Reading a nanobody interface on a DinB family protein

The surface covered by this nanobody was a mostly helical patch of a DinB family protein from Acidobacteriota. Small and nonpolar side chains lay along it, bordered by lysines, arginines and acidic residues. Every structure and outcome here reflects how a prediction model saw the interface, and none came from an experiment.

Target sequence: MKHRVMTLAAISLVAVASGLSAHEPSVASQAGLRGEILAEIDAVEKKLLALAGAVPPEKFGWRPGEGVRSVSEVYMHVAGGNYMIPTFIGIKPPEGIDRGMEKSVTEKGKVVAALKQSFDHLRKAVRDTPDADWDSKVKLFGRIDSSKRGVFLLLLNHAHEHLGQSIAYARSNGVAPPWSEGPEPPKPAAKPGS

Starting nanobody: QVQLVESGGGLVQAGGSLRLSCAASGSISGVIFMGWYRQAPGKQRELVAAIINEGDLYYADSVKGRFTLSRDNAKNTVYLQMNSLKPEDTAVYYCNVLKETDYWGQGTQVTVSS

Predicted complex (target, then binder):
């Protein structure tokens, strides 16, 4: 009886070891990571586009203070990052994209279109980078040691940090994020009587 | 899931008109973005016209004043009326709807002869 228990335990250990051998280096982490990054890109784009679409056109020039980006400049800054940062991994922006667009493109329809097209560019960059290249070393901004994977993570983080900024901008203008089912945006504070 | 079927493409002489239709298999109500892209041979796909969040419109400068985007929510259909067509408008036109993800049609060929 006890010898049979040890045999069963050995079988269980082999099965557990086979399950623990599921640290499958052959499953390219880049392939799974590519899918995860693409899903996250889709999610942040959807939120940015929904939010930009909800902001009234007349608010695209609004800024919270002097020296701070306007609504349009923040969205165009995200688009600019999606176009220009991949140049550090050898991926050129489409023809007609220039760095002045952050300040010169201010009309809502053009801003939303530019933003969407910039995410198309980012997704193509992620899809087209071969698995073998994801760990390839790059000099980001000419001086920061990184990898192609690190550039894609930077672009994802960049979009999310400006999503946070854009949510605050929208709420400051009485616009709730469309994906929230929260209450009507707070009414602006009444002027104090003096 | 949403399926998109384009129709209305074809061959037309310069100066002529075509109306593209994009029929969706599901509701296009409440979508973030819907519109038309085009891709000419050897060129990158470009956004031509879009409806943003139920009301705001975009037109590429090359088509502004000649193309009109509209929708029929009862039929779940988006239309692109293309007037004063030029040979430069020759491309495959793709319908795109962004809902929970991007949905794309199969494309419809538009050829404008000089």
């Amino acid at each position: 009886m006890k010898h049979r228990v040890m045999t069963l335990a050995a079988i269980s250990l082999v099965a557990v070891a086979s399950g623990l051998s599921a640290h499958e280096p052959s499953v390219a982490s880049q392939a799974g990571l590519r899918g995860e990054i693409l899903a996250e890109i889709d999610a942040v784009e959807k939120k940015l586009l929904a939010l930009a679409g909800a902001v009234p056109p007349e608010k695209f020039g609004w800024r919270p203070g002097e020296g701070v980006r306007s609504v349009s400049e923040v969205y165009m800054h995200v688009a600019g990052g999606n176009y220009m940062i991949p140049t550090f991994i050898g991926i050129k922006p489409p023809e007609g994209i220039d760095r002045g667009m952050e300040k010169s493109v201010t009309e809502k329809g053009k801003v939303v279109a530019a933003l969407k097209q910039s995410f198309d560019h980012l997704r193509k960059a992620v899809r087209d980078t071969p698995d073998a290249d994801w760990d390839s070393k790059v000099k980001l901004f000419g001086r920061i040691d990184s990898s192609k994977r690190g550039v894609f993570l930077l672009l994802l983080n960049h979009a999310h940090e400006h999503l946070g900024q854009s949510i605050a901008y929208a709420r400051s203008n009485g616009v709730a994020p469309p994906w929230s089912e929260g209450p009507e945006p707070p009414k602006p504070a009444a002027k104090p009587g003096s | 899931q949403v399926q998109l079927v384009e129709s209305g493409g074809g061959l037309v002489q310069a100066g002529g008109s075509l109306r593209l239709s994009c029929a969706a298999s599901g509701s296009i109500s409440g979508v973030i973005f819907m519109g038309w892209y085009r891709q000419a041979p050897g060129k990158q796909r470009e956004l031509v016209a879009a409806i943003i969040n139920e009301g705001d419109l975009y037109y590429a400068d090359s088509v502004k004043g000649r193309f009109t985007l509209s929708r029929d929510n009862a039929k779940n259909t988006v239309y692109l009326q293309m007037n004063s067509l030029k040979p430069e408008d020759t491309a495959v036109y793709y319908c795109n709807v962004l809902k929970e993800t991007d949905y794309w049609g199969q494309g419809t060929q538009v050829t404008v002869s000089s």

Residues are numbered sequentially along each chain, without an antibody numbering scheme. Each step made a few swaps in the template, meaning the best design so far, and was judged against it. The starting nanobody was the first template.

The first step combined Y58S in CDR2 with D102H in CDR3 and was computed to be strongly unfavorable. Y58 had rested against the target's G109, K110 and A113, while D102 had formed salt bridges with its K116 and R123. The variant had no reliable pose. Losing a broad ring and a negative charge together may have weakened both areas.

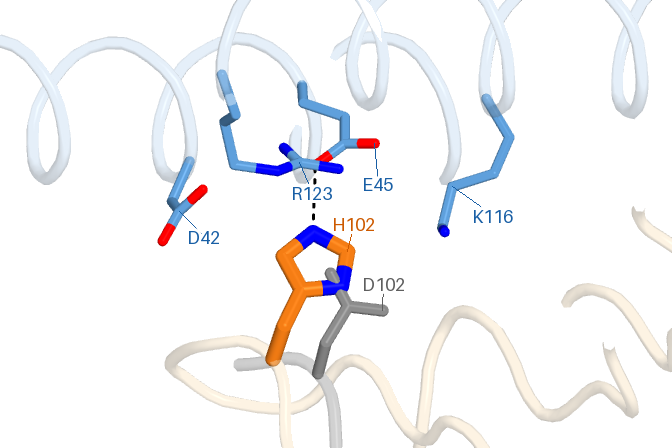
D102H near target D42, E45, K116 and R123, with the old side chain gray, the new one orange and target residues blue. Only one of the repeated predictions is pictured each time, with dashes for its possible hydrogen bonds; the text follows the consensus of the predictions, so the two can differ.

Next came I52V and N53I in CDR2, which left the nanobody less likely to bind, by the model. The shorter V52 kept target V112 but no longer reached G109. I53 touched target A50, G53 and P178, but could not make asparagine's hydrogen bond to the G53 backbone. The added nonpolar contact apparently did not repay these losses.

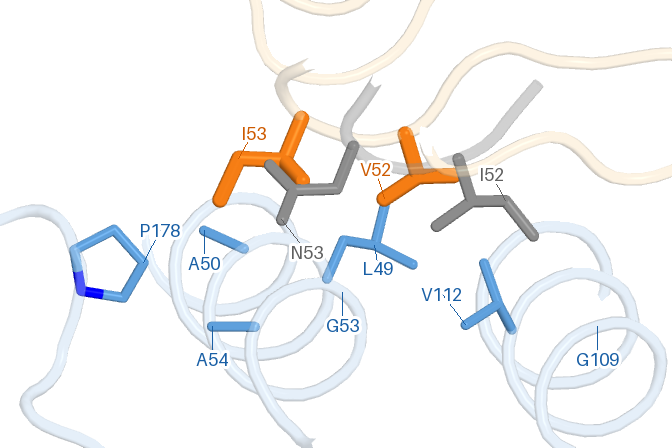
N53I and I52V beside target A50, G53, G109, V112 and P178.

At the same positions, I52T with N53D was computed to be very unfavorable. The model could not place this variant with confidence. Threonine brought a hydroxyl to the nonpolar spot by target V112, and aspartate lacks the donor that asparagine had offered to the G53 backbone. Either could have been costly.

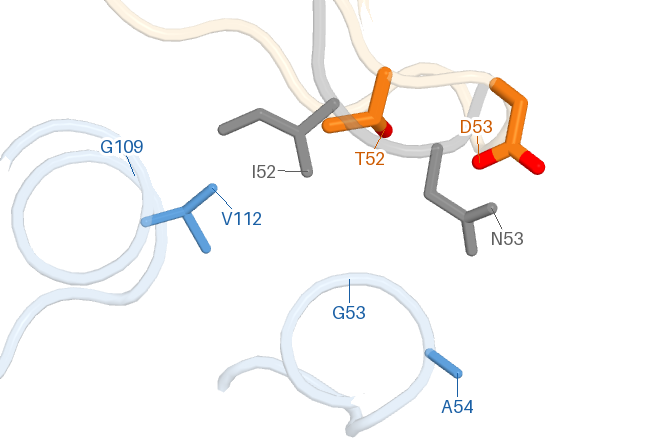
N53D and I52T laid onto the earlier pose, near target G53, A54, G109 and V112.

With N96M and T101S in CDR3, the design became more likely to bind, by the model. M96 only grazed target K116, to which N96 had hydrogen-bonded, and position 101 stayed marginal to target D42. Binder F33 gained contact with target V112, while binder L47 lost its backbone hydrogen bond to Q117. These contacts did not clearly explain the gain. Both swaps entered the template.

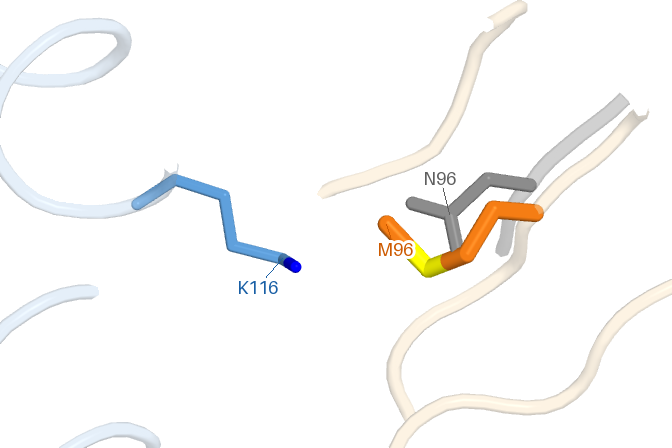
N96M beside target K116.

Pairing F33Y in CDR1 with S101F proved strongly unfavorable in the computation. F33 had lain against target V112 and K116, whereas S101 had hardly met D42. No dependable pose emerged. The added hydroxyl may have fitted poorly, or the new ring at 101 may have disturbed CDR3.

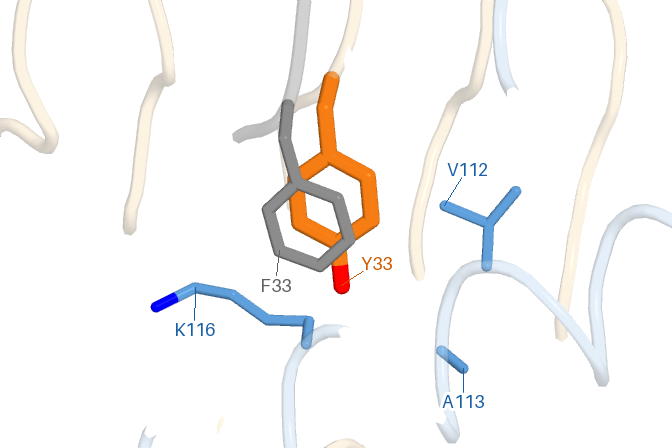
F33Y near target V112, A113 and K116.

The CDR3 swaps K99S and S101D made binding far less likely, by the model. The backbone hydrogen bond from binder 99 to target K46 disappeared, and both new residues only brushed that lysine. In a shifted pose, binder D102 gave up its salt bridge with target K116 for one with K46. A more acidic loop may have been drawn toward a different lysine.

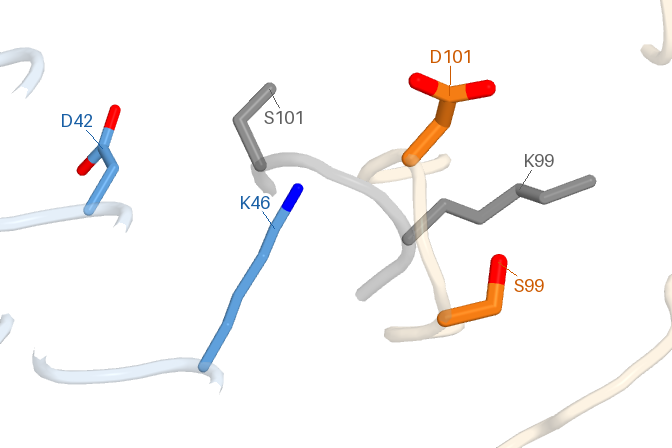
K99S and S101D near target D42 and K46.

Y58R and E100D together were computed to be highly unfavorable. Binder E100 had scarcely touched target D42 and K46, but Y58 had covered G109, K110 and A113. With no trustworthy pose, the cause remained uncertain, though arginine would have replaced a flat ring with a positive charge beside the target's lysines.

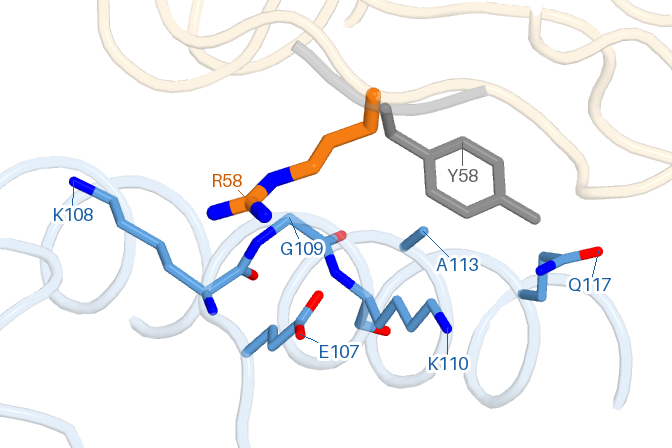
Y58R laid onto the earlier pose, near target K108, G109, K110 and A113.

After I32F in CDR1 and D56S in CDR2, the nanobody was much less likely to bind, by the model. F32 kept target A50 but lost L49, so the larger side chain made no broader contact. S56 retained only a faint touch on target K108, where aspartate had packed and formed a salt bridge. Poorer fit and lost charge pairing could both have contributed.

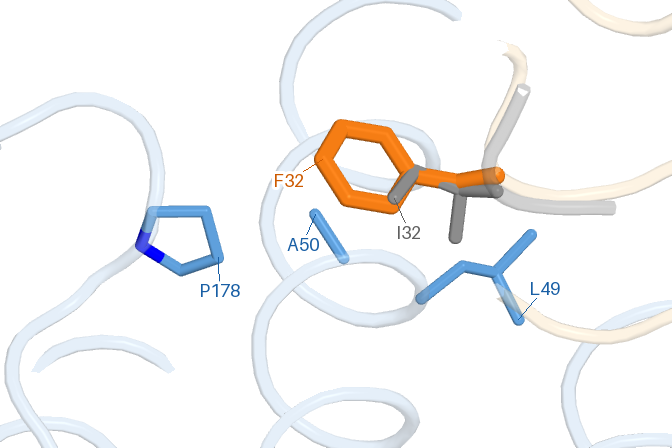
I32F beside target L49, A50 and P178.

The next step, I32V with E54G in CDR2, was computed to be favorable. V32 sat against target K46 and A50 instead of L49 and A50. Binder E54 had made no lasting contact, and its glycine replacement came just within reach of target G53. Binder L98 gained target E45, although binder N53 lost its hold on G53. Smaller residues perhaps let the loops settle more comfortably. Both swaps were carried forward.

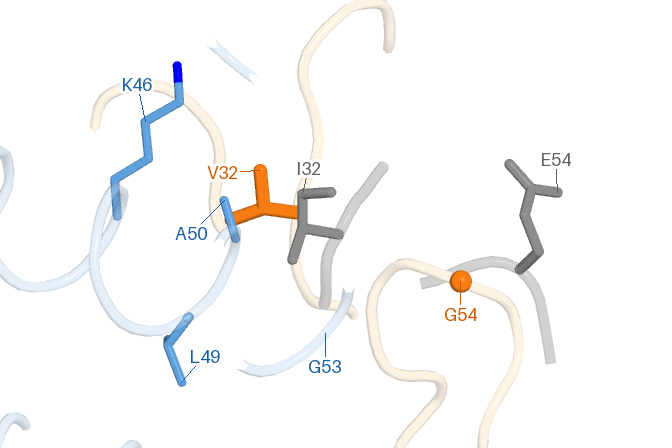
I32V and E54G near target K46, L49, A50 and G53.

Combining G30Q in CDR1 with D56L and S101D made the design far less likely to bind, by the model. Binder G30 and S101 had been peripheral, but D56 had paired with target K108, a salt bridge that leucine cannot form. The variant could not be placed reliably, so that explanation remained tentative.

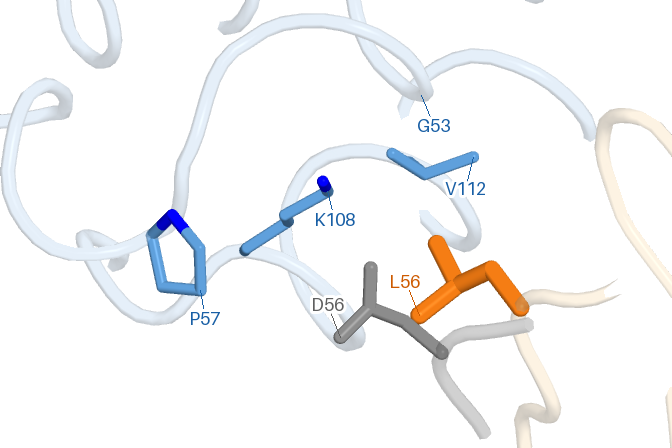
D56L near target G53, P57, K108 and V112.

V32Y, S101Y and D102W came out as strongly unfavorable in the computation. Large aromatic rings replaced the valine against target K46 and A50, the serine near D42 and the aspartate that paired with K116 and R123. No convincing pose remained, plausibly through both crowding and lost charge.

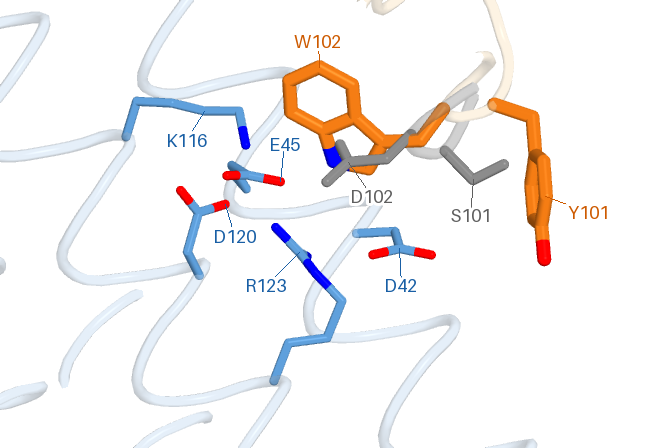
D102W and S101Y laid onto the earlier pose, near target D42, E45, K116, D120 and R123.

For D56R with S101L, the computed effect was very unfavorable. Position 101 had offered little contact to lose, whereas reversing the charge at 56 would have turned attraction to target K108 into repulsion. The model gave no settled pose with which to check this reading.

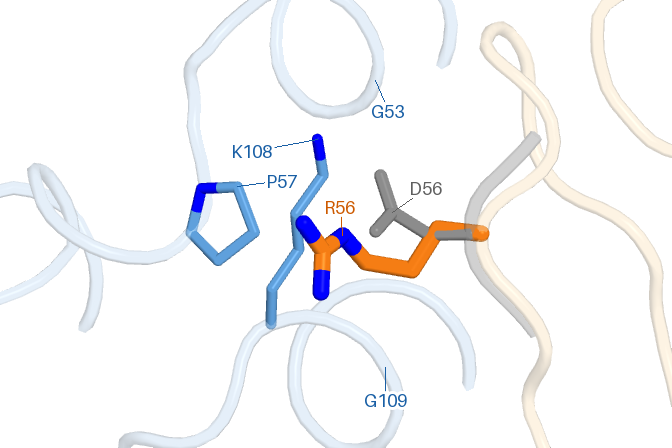
D56R laid onto the earlier pose, near target G53, P57, K108 and G109.

The following step made M34I in CDR1, G55K in CDR2 and M96N, and the result was more likely to bind, by the model. Positions 34 and 55 had no persistent target contact before or after. N96 restored the hydrogen bond to target K116, against which methionine had by then been packing. Binder V32 gained target L49, framework Q44 reached P94, and L47 recovered its bond to Q117, while F33, D56 and Y58 each lost some packing. Since leaving asparagine had also accompanied a gain, position 96 alone could not be credited. The template took all three swaps.

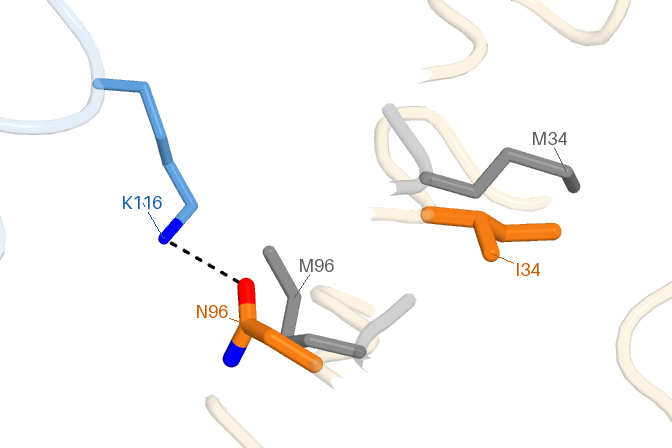
M96N and M34I, with target K116.

F33L with N96M was computed to be strongly unfavorable. F33 had spanned target L49 and K116, but leucine merely skimmed V112, and M96 lost the hydrogen bond to K116. The pose shifted, and framework Y37 lost its hydrogen bonds to target K116 and D120. Methionine had been tolerated earlier, which cast suspicion on the missing ring.

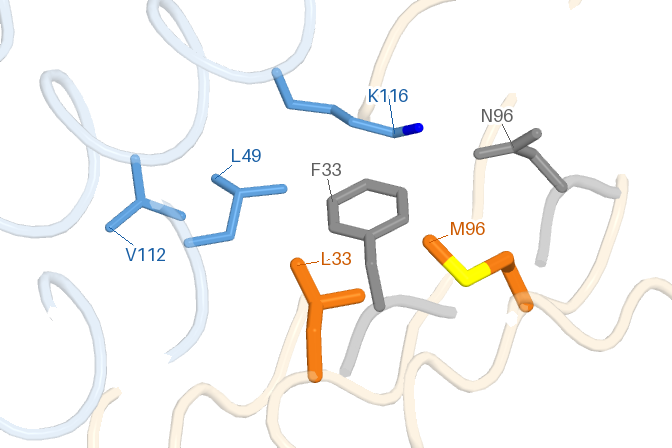
F33L and N96M near target L49, V112 and K116.

Binding was also far less likely, by the model, with V32Q, F33L and S101G. The polar Q32 kept only target A50, L33 again made little contact, and G101 lay loosely by K46. As the pose moved, binder N53 lost its hold on target A50, and L47 its bond to Q117. CDR1 seemed to help position the rest of the binder.

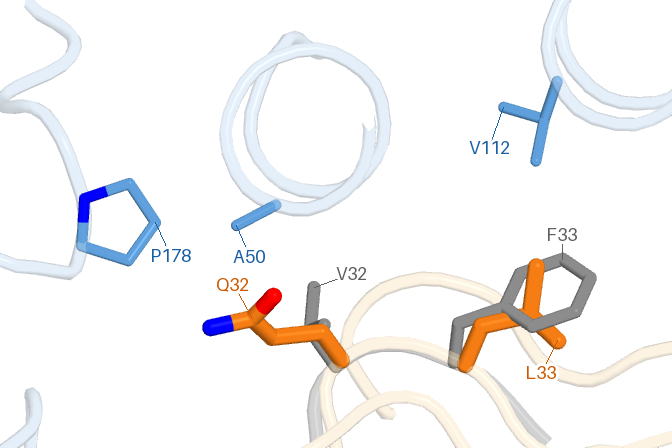
V32Q and F33L, with the old binder laid onto the new pose, near target A50, V112 and P178.

The pair F33I and K99R was computed to be very unfavorable. I33 held target L49 but not K116, and R99 lost the backbone hydrogen bond to K46 despite keeping the positive charge. Binder Y37 again lost its bonds to target K116 and D120. Hydrophobicity alone seemed insufficient at 33, though the swap at 99 may have shared the cost.

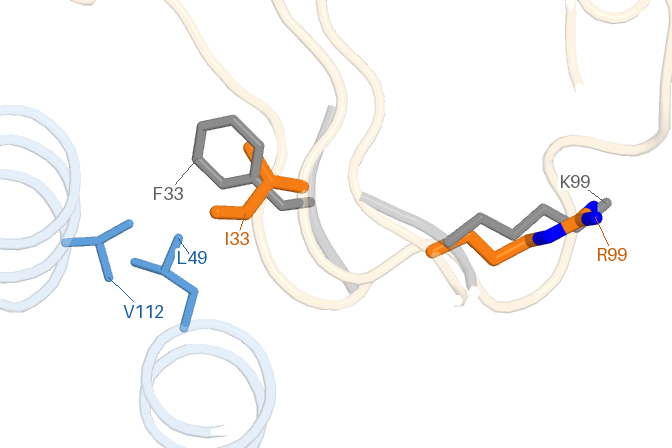
F33I and K99R, with the old binder laid onto the new pose, near target L49 and V112.

V32A with Y58R left the design much less likely to bind, by the model. The nanobody adopted a different pose. A32 left target K46, L49 and A50 for P178 and W179. R58 left G109 and A113 to form salt bridges with target E45 and D120, close to the like-charged R123. New salt bridges evidently did not make up for the original fit.

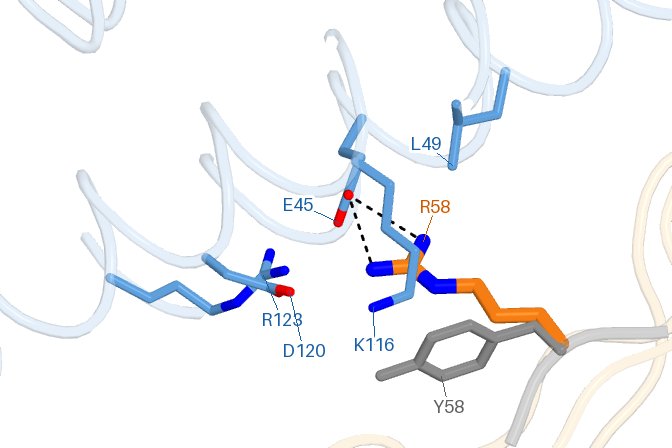
Y58R, with the old binder laid onto the new pose, near target E45, L49, K116, D120 and R123.

F33E with I52S was computed to be highly unfavorable. Here too the pose changed. E33 made only glancing contact with target G109 and V112, and S52 had no steady partner where isoleucine had rested on V112. Polar side chains probably could not replace the nonpolar packing at these sites.

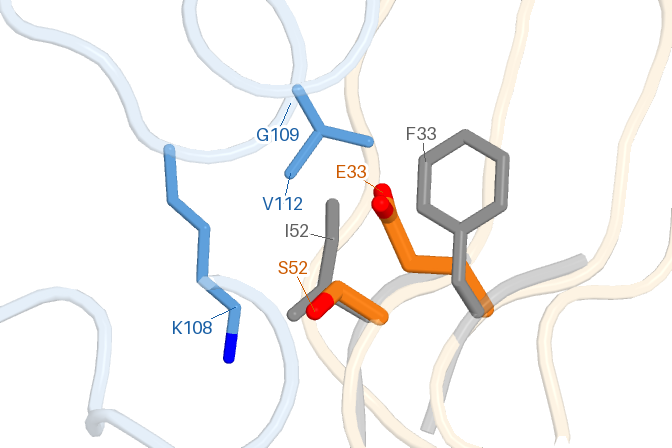
F33E and I52S, with the old binder laid onto the new pose, near target K108, G109 and V112.

The best design overall was the template produced by M34I, G55K and M96N. It differed from the start by I32V, M34I, E54G, G55K and T101S, had a confidently predicted interface, and was far more likely to bind, by the model.

Final nanobody: QVQLVESGGGLVQAGGSLRLSCAASGSISGVVFIGWYRQAPGKQRELVAAIINGKDLYYADSVKGRFTLSRDNAKNTVYLQMNSLKPEDTAVYYCNVLKESDYWGQGTQVTVSS

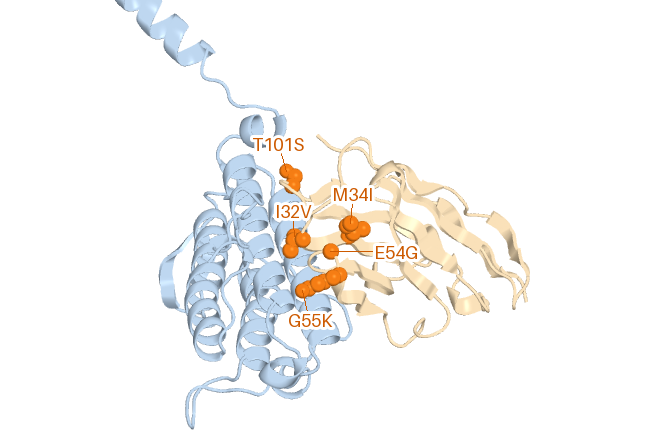
The final complex, with the target pale blue, the binder pale orange and side chains that differ from the start as orange spheres.

Because swaps always came in groups, the preferences at single positions remain inferences. For packing, the predictions favored a modest branched side chain at binder 32 against target K46, L49 and A50, phenylalanine at 33 across L49 and K116, isoleucine at 52 on V112, and tyrosine at 58 over G109 and A113. Binder leucines 47 and 98 supplied further packing.

Around these, the predictions favored aspartate at binder 56 for target K108, and at 102 for K116 and R123. The favored design also kept framework D61 paired with target K110, Y37 bonded to K116 and D120, N53 to the A50 backbone, and the K99 backbone to K46. Position 96 accepted asparagine or methionine, and serine served at 101. The changes to avoid, by the model, were replacing F33 or Y58, removing the charge at 56 or 102, placing bulky or polar residues at 32, making 52 polar, and adding bulk or acid at 101.